Side-chain changes in a nanobody against a zinc ribbon protein

The target is a zinc ribbon protein from Novosphingobium.

Target sequence: MRWSKDGLMEPTCIFEAATLHHSVQVVCRCGHSARFESHGVWWHFTRRGWDDRFGPARKRFWCRVCRSKERKKVHPVKLEPVNWKEGDFELPWPDERRWKEAVRSVR

Starting nanobody, numbered sequentially along its chain: EVQLVESGGGLVQPGRSLTLSCAASGFSISSYDLGWYRQAPGKQRELVAAIFEGSTEYADSVKGRFTISRDNAKNSIYLQMNSLRPEDTALYYCAATDPFGLLEYWGQGTQVTVSS

Co-folded model of the target and the binder:
């Protein structure tokens, strides 16, 4: 977490977005975007040992629209935290024990 | 546990029909991109049919003969295969993927053999 110039607390990685119950918005330069509920994305990254900071994490996604229409593998231009909304795409969540352990380990 | 399980394969004569089914468990298919793929011996896996953001797409070799569909209430994906040809012989897989390719679920496959 870090403070913005406007005095807002901003997540810097998928884990921090999950602790605030934010989603991660994934945006491609072609206009395709999707919103992912953060706990499931965090668990997907954690099981694979992947860096979940928004910069590096971007390279683990690729745009299905660009793949389909242009036959190119294109990474999104950004990942950003957004307020959670019902209907955000859900990947499988961590179990409660694993999540609670992760939260404790950063204190 | 997340699973995709194909069924409905078998040995059939040319010109006949088969329906493949794919039952999903441990997740809802309603928001995923869905597809059927096939792999013949010695060949690369190829897309047969897909449901992508409300649209359907077909390989040119199956267009007009095969139809992909889904039933969200039964959490299942189907491939209706009509006018089967020996060239359709392959191991058929179903797959489900998220909008940005982070997660792909694959079935173990069902064999379709078209022979006299």
């Amino acid at each position: 977490m870090r403070w913005s110039k406007d005095g807002l607390m901003e997540p810097t990685c998928i884990f921090e977005a999950a602790t605030l119950h934010h989603s991660v918005q994934v945006v491609c330069r072609c206009g395709h975007s999707a919103r992912f509920e953060s706990h499931g994305v965090w668990w997907h990254f954690t099981r694979r040992g992947w860096d979940d900071r928004f910069g590096p994490a971007r390279k683990r996604f690729w745009c299905r629209v660009c793949r389909s229409k242009e036959r190119k593998k294109v990474h999104p231009v950004k990942l950003e935290p957004v307020n959670w909304k019902e209907g955000d795409f859900e990947l499988p969540w961590p179990d409660e024990r694993r999540w609670k352990e992760a939260v404790r380990s950063v204190r | 546990e997340v699973q995709l399980v194909e069924s409905g394969g078998g040995l059939v004569q040319p010109g006949r029909s088969l329906t493949l089914s794919c039952a999903a468990s441990g997740f809802s298919i309603s928001s995923y991109d869905l597809g059927w793929y096939r792999q013949a011996p010695g060949k690369q896996r190829e897309l047969v049919a897909a449901i992508f953001e409300g649209s359907t797409e077909y390989a040119d070799s199956v267009k007009g003969r095969f139809t992909i569909s889904r039933d969200n209430a039964k959490n299942s994906i189907y491939l209706q295969m009509n006018s089967l040809r020996p060239e359709d012989t392959a191991l058929y897989y179903c797959a489900a993927t998220d909008p940005f390719g982070l997660l792909e679920y694959w079935g173990q496959g069902t064999q379709v053999t078209v022979s006299s």

All structures and binding effects here are computed, and only experiments could confirm them.

Round 1 makes two changes in the nanobody's CDR3 loop, T97D and L102K. Thr97 hydrogen-bonds to target Arg64, while Leu102 lies against target His44, Phe45, Arg60, Phe61 and Leu91. The variant ranks far lower, so the starting design remains the current lead. No reliable binding pose emerges, perhaps because lysine brings a charge into a largely hydrophobic patch, though either change could be responsible.

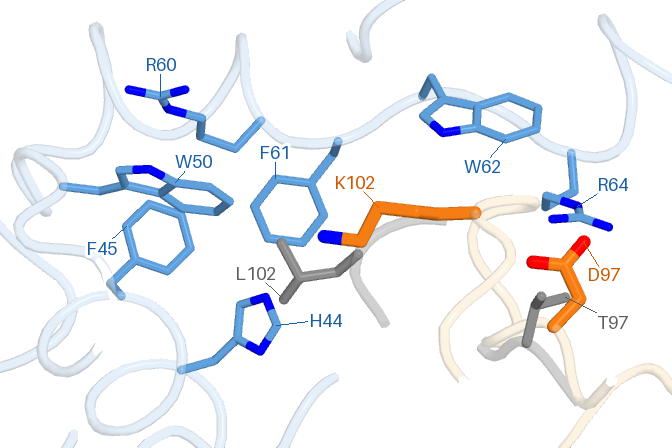
T97D and L102K are overlaid on the starting pose near target His44, Phe61 and Arg64, with old side chains gray, new ones orange and target residues blue. Throughout, dashed lines are the polar contacts of just the one model drawn; some don't hold up in repeat predictions, and the text doesn't count them.

Round 2 pairs S31N in CDR1 with T97M. Ser31 touches target Phe89, and Thr97 both packs against and hydrogen-bonds to target Arg64. The pair comes out ahead in the prediction and becomes the current lead. Asn31 still touches Phe89, while Met97 has no consistent partner, so the contacts do not explain the gain.

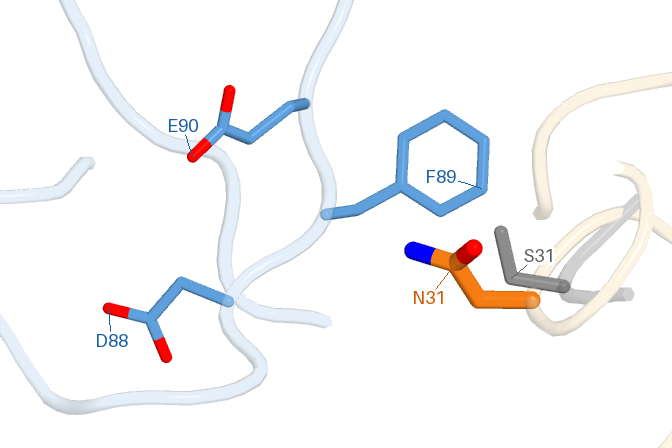
S31N is shown beside target Asp88, Phe89 and Glu90.

Round 3 tries F100S and G101V in CDR3. Phe100 sits in a target pocket that includes Val26, Cys28, Ala34, Phe36 and Phe61, and both it and Gly101 form backbone hydrogen bonds with target Trp62. Predicted affinity is far lower, and the nanobody cannot be placed with confidence. Serine probably leaves the pocket empty, and valine may crowd the neighboring backbone.

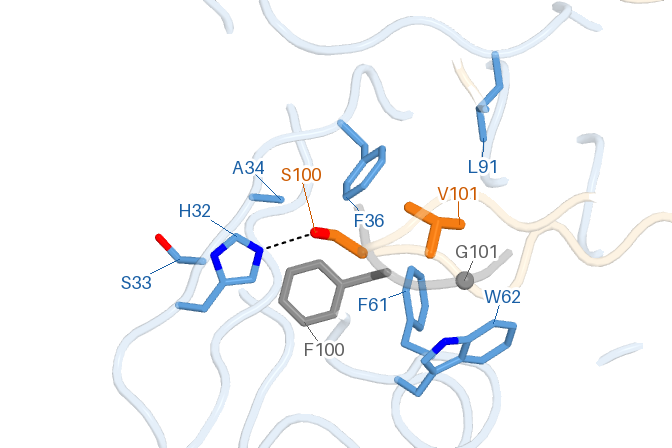
F100S and G101V appear with target Phe36, Phe61 and Trp62.

Round 4 swaps two side chains through F100L and L102F. Phe100 fills the pocket, and Leu102 covers the adjacent target patch around His44 and Leu91. The swap is predicted to be severely damaging and yields no dependable pose. Since the loop's composition is unchanged, shape at each position seems to matter beyond hydrophobicity alone.

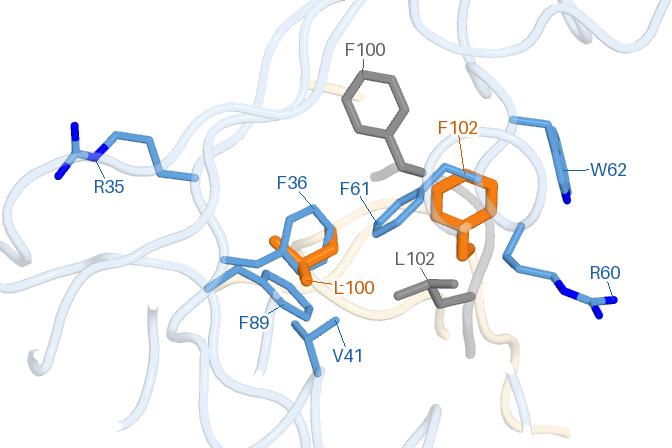
F100L and L102F are overlaid on the lead's pose near target Phe36, Val41 and Phe61.

Round 5 combines F100S with G101L, again altering the two residues whose backbones bond to target Trp62. This variant falls far behind in the prediction, with no trustworthy contacts to inspect. A larger hydrophobic neighbor evidently cannot make up for the missing ring, although the cost of replacing glycine is not isolated.

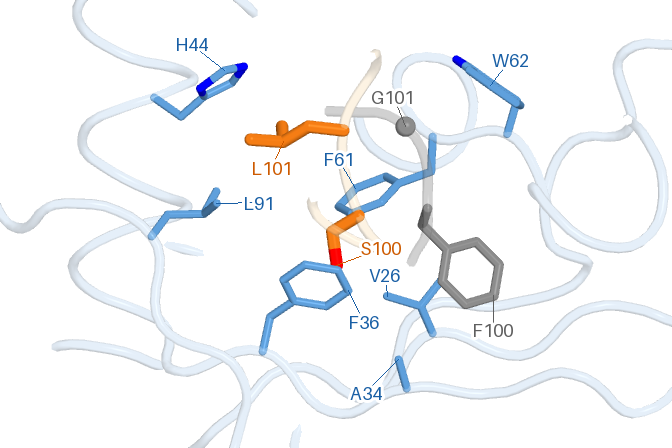
F100S and G101L are overlaid on the lead's pose by target Phe36, Phe61 and Trp62.

Round 6 introduces F52V in CDR2 along with L102I. In the current lead, Phe52 rests on target Arg64, and Leu102 covers its patch while bonding through its backbone to target His44. The changes are predicted to be tolerated, ranking about level, and are not carried forward. Val52 only grazes target Arg64 and Ser68. Ile102 keeps the His44 bond and contact with target Phe61 and Leu91, though nanobody Gly101 loses its bond to target Trp62. Isoleucine plausibly resembles leucine enough to serve.

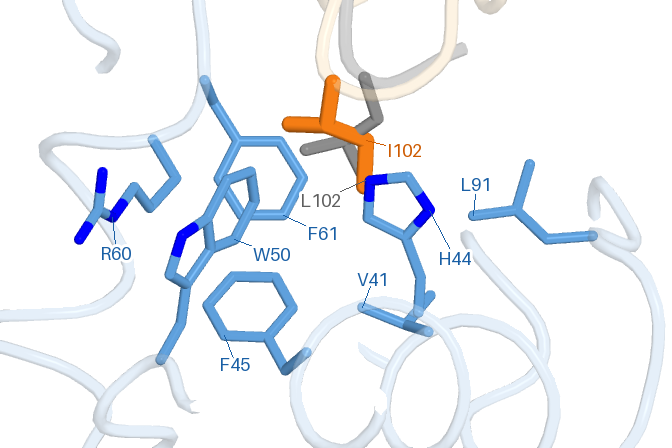
L102I is shown among target His44, Phe61 and Leu91.

Round 7 tests E53D in CDR2 with L102Y. Glu53 hydrogen-bonds to target His32, and Leu102 contacts the patch containing target Phe61. The variant ranks far lower and has no convincing pose. Tyrosine may be too bulky for a site that accepts leucine and isoleucine, or the shorter aspartate may fall short of His32.

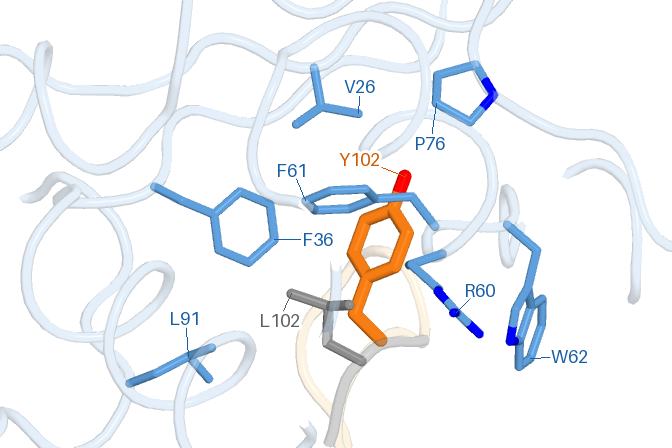
L102Y is overlaid on the lead's pose near target Phe36, Phe61 and Leu91.

Round 8 changes both neighbors of nanobody Phe100, with P99V and G101F. Pro99 touches target Ala34, Phe36 and Phe89 and makes a backbone bond to target His32, while Gly101 bonds to target Trp62. The modelled interface deteriorates sharply, leaving no reliable arrangement. Proline restricts a backbone and glycine permits unusual turns, so replacing them may disturb the loop's shape.

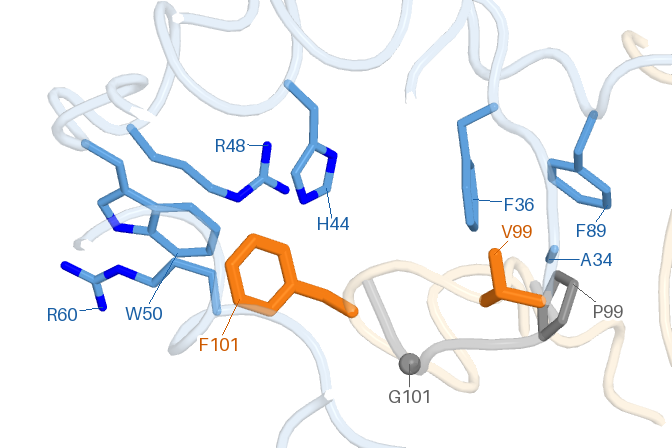
P99V and G101F are overlaid on the lead's pose by target Phe36, His44 and Phe89.

Round 9 applies P99K and F100L to residues that both lean on target Ala34 and Phe36. Predicted affinity is much lower, and the binding geometry is uncertain. Lysine probably suits this nonpolar surface poorly, and leucine lacks the broad, flat face of phenylalanine.

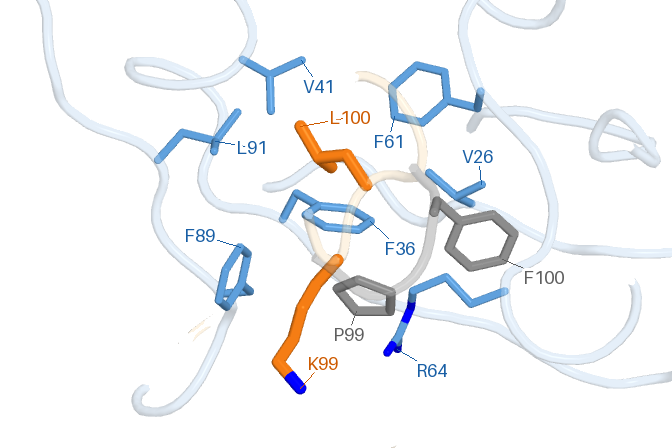
P99K and F100L appear with target Phe36, Phe61 and Phe89.

Round 10 joins D33I in CDR1 with L103E in CDR3. Asp33 forms a salt bridge with target Arg64, and Leu103 touches target His44 and Leu91. The modelled interface improves, making this the current lead. Ile33 packs against Arg64, and Glu103 retains Leu91. Nanobody Asp98 and Pro99 gain backbone bonds to Arg64, and Leu102 reaches target Phe36, while Pro99 gives up target His32, Ala34 and Phe36. Removing the salt bridge may let Arg64 settle against CDR3, but neither change is tested alone.

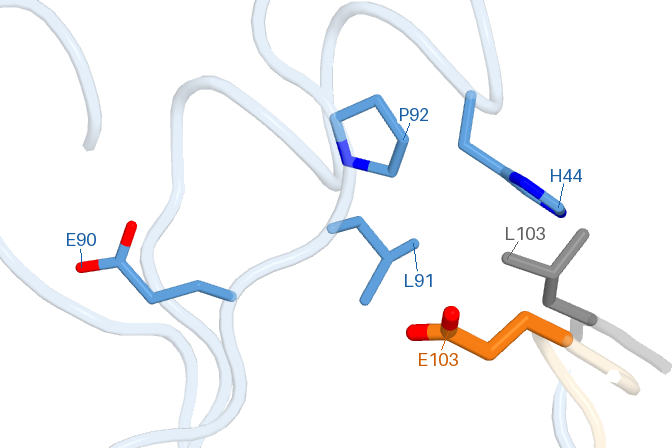
L103E is shown near target His44, Glu90 and Leu91.

Round 11 brings in F52T and F100Y. Phe52 now touches target Val65, and Phe100 occupies its pocket. The pair comes out behind in the prediction and is dropped. Tyr100 stays in the pocket and hydrogen-bonds to the backbone of target Cys28 and His32, but Thr52 has no lasting contact, and target Arg64 loses its packing with nanobody Ile33 and its bond to Pro99. The added hydroxyl may shift the loop, or the loss of the ring at 52 may be the cost.

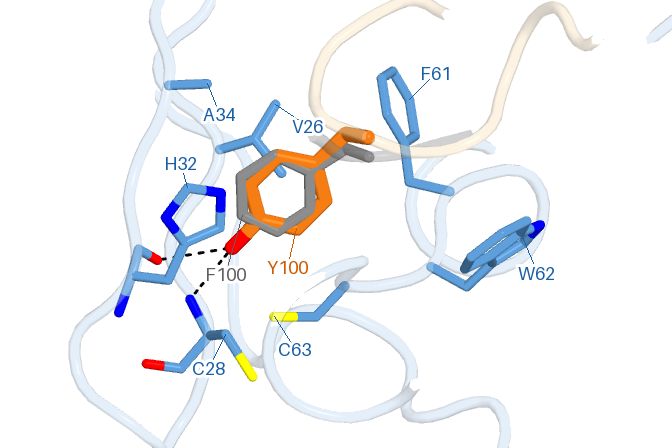
F100Y is shown among target Cys28, His32, Phe61 and Trp62.

Round 12 makes Y32N in CDR1 and restores leucine with E103L. Tyr32 lies against target Phe89, and Glu103 against target Leu91. The combination is predicted to be advantageous and becomes the current lead. Asn32 keeps the Phe89 contact, while Leu103 touches both Phe89 and Leu91 and bonds through its backbone to target Arg64. Nanobody Glu53 regains its bond to target His32, and Pro99 its contact with target Ala34. Leucine likely suits these hydrophobic partners better than glutamate, which hints that D33I drove the gain in round 10.

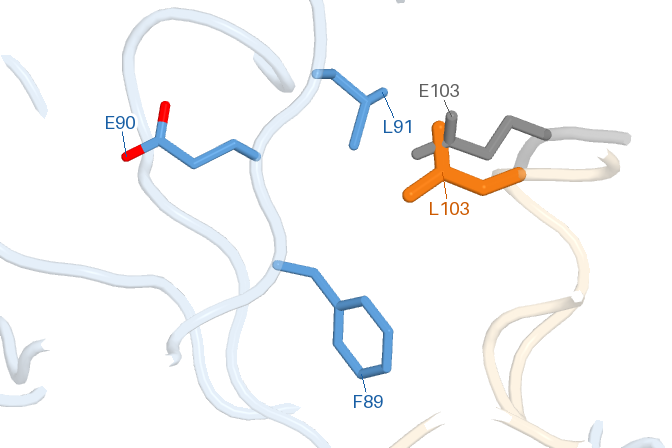
E103L appears beside target Phe89, Glu90 and Leu91.

Round 13 tries N32D and M97F. Asn32 touches target Phe89, and Met97 by now rests on target Arg64. The variant ranks lower, so the current lead stands. Phe97 still meets Arg64, but Asp32 hardly reaches Phe89. A charge may be unwelcome beside that ring, or rigid phenylalanine may fit less well than flexible methionine.

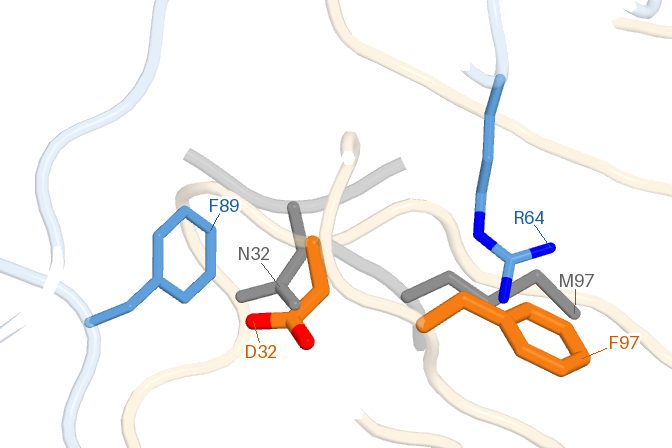
N32D and M97F are shown with target Arg64 and Phe89.

Round 14 pairs D98Y and Y105F in CDR3. Asp98 nestles against target Phe36 and Phe89 and makes a backbone bond to target Arg64, whereas Tyr105 only brushes target Glu90. The changes are predicted to be highly damaging, with no credible pose. Position 98 is more closely engaged, so crowding by the new tyrosine is the likelier cause.

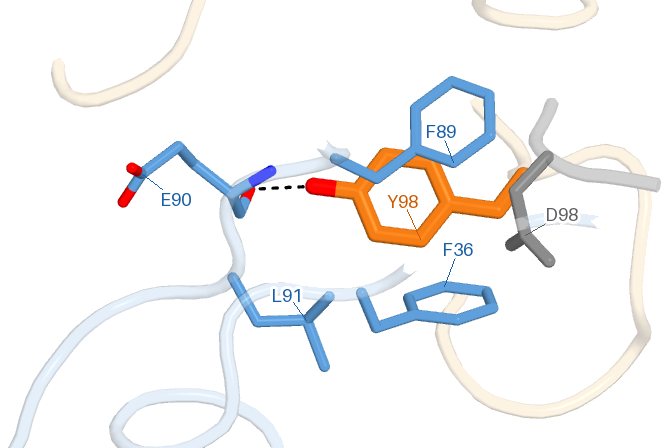
D98Y is shown near target Phe36, Phe89 and Leu91.

Round 15 combines D98Q with F100R. Both original residues touch target Phe36, with Phe100 also reaching target Val26 and Phe61. The variant comes out far behind in the prediction and finds no well-defined placement. Burying arginine's charge in a hydrophobic pocket is probably costly, and the longer glutamine may add strain.

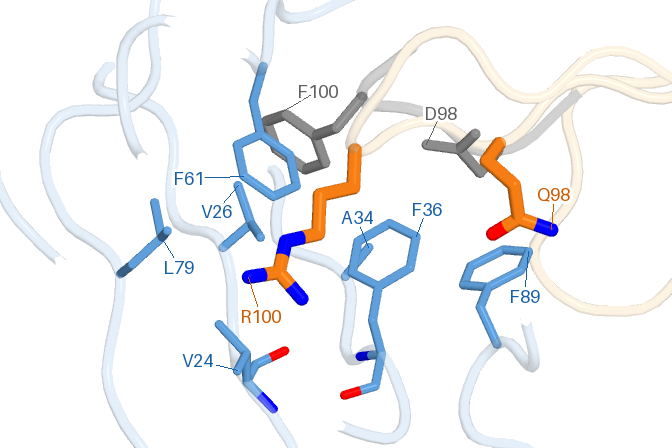
D98Q and F100R are overlaid on the lead's pose near target Val26, Phe36 and Phe89.

Round 16 tests F52V with L103Q. Phe52 contacts target His32 and Val65, and Leu103 spans target Phe89 and Leu91. Predicted affinity is lower, and neither change is kept. Val52 only skims Val65, while Gln103 keeps the backbone bond to target Arg64 but loses the hydrophobic packing. Because F52V was part of a tolerated pair in round 6, glutamine is the stronger suspect, although the lead has changed since then.

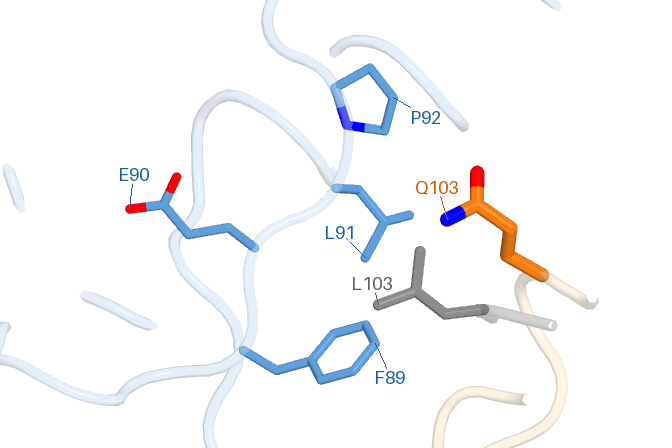
L103Q appears beside target Phe89, Leu91 and Pro92.

Round 17 makes M97D and F100V. Met97 lies along target Arg64, and Phe100 sits in the pocket beside target Phe36 and Phe61. The variant ranks far lower, without a reliable pose. Valine is probably too small for the pocket, and any attraction between aspartate and Arg64 appears unable to compensate.

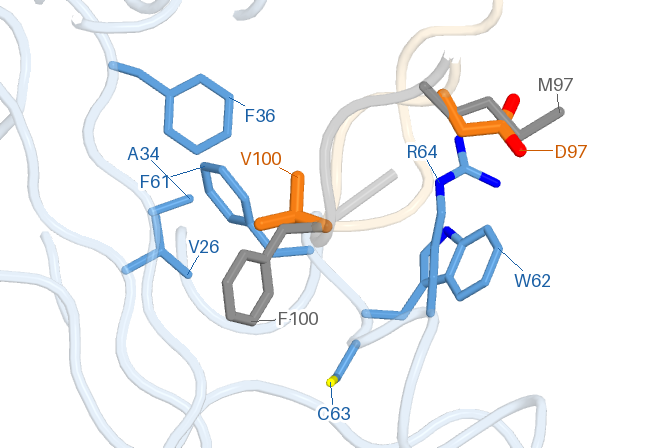
M97D and F100V are overlaid on the lead's pose by target Phe36, Phe61 and Arg64.

The best design overall is the lead from round 12, carrying S31N, Y32N, D33I and T97M. Its predicted affinity is far higher than that of the start, and its interface is modelled with moderate confidence.

Final sequence: EVQLVESGGGLVQPGRSLTLSCAASGFSISNNILGWYRQAPGKQRELVAAIFEGSTEYADSVKGRFTISRDNAKNSIYLQMNSLRPEDTALYYCAAMDPFGLLEYWGQGTQVTVSS

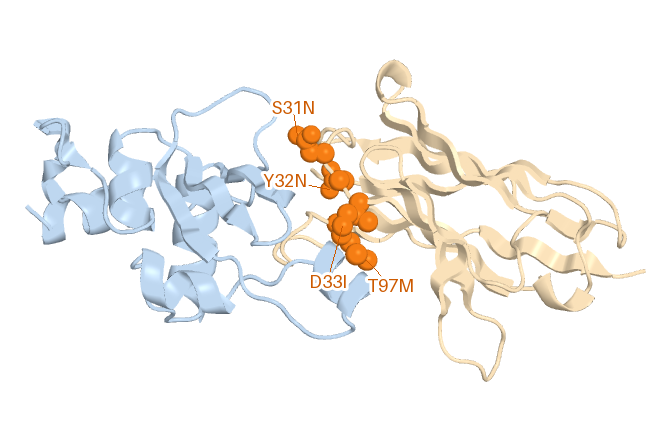
The final complex has the target in pale blue and the nanobody in pale orange, with side chains that differ from the start as orange spheres.

Against this target, the predictions favor an interface carried by nanobody positions 98 to 103. Phe100 is its center, filling the hydrophobic pocket and pairing its backbone with target Trp62. Every variant that replaces it ranks lower, though always with a second change present, and only tyrosine retains a clear pose. Around it, the preference is for compact Asp98, for Pro99 and Gly101 as likely shapers of the loop, for leucine or isoleucine at 102, and for leucine at 103 against target Phe89 and Leu91.

The predictions also favor surrounding target Arg64 with nonpolar Ile33 and Met97, backbone bonds from CDR3 and a salt bridge from nanobody Glu104. Neutral asparagines at 31 and 32 sit against target Phe89, while nanobody Phe52 and Glu53 engage target His32. As far as paired changes can show, the things to avoid are small, aliphatic or charged side chains at 100, larger ones at 98 or 101, loss of proline at 99, aromatic or charged residues at 102, and polar ones at 103.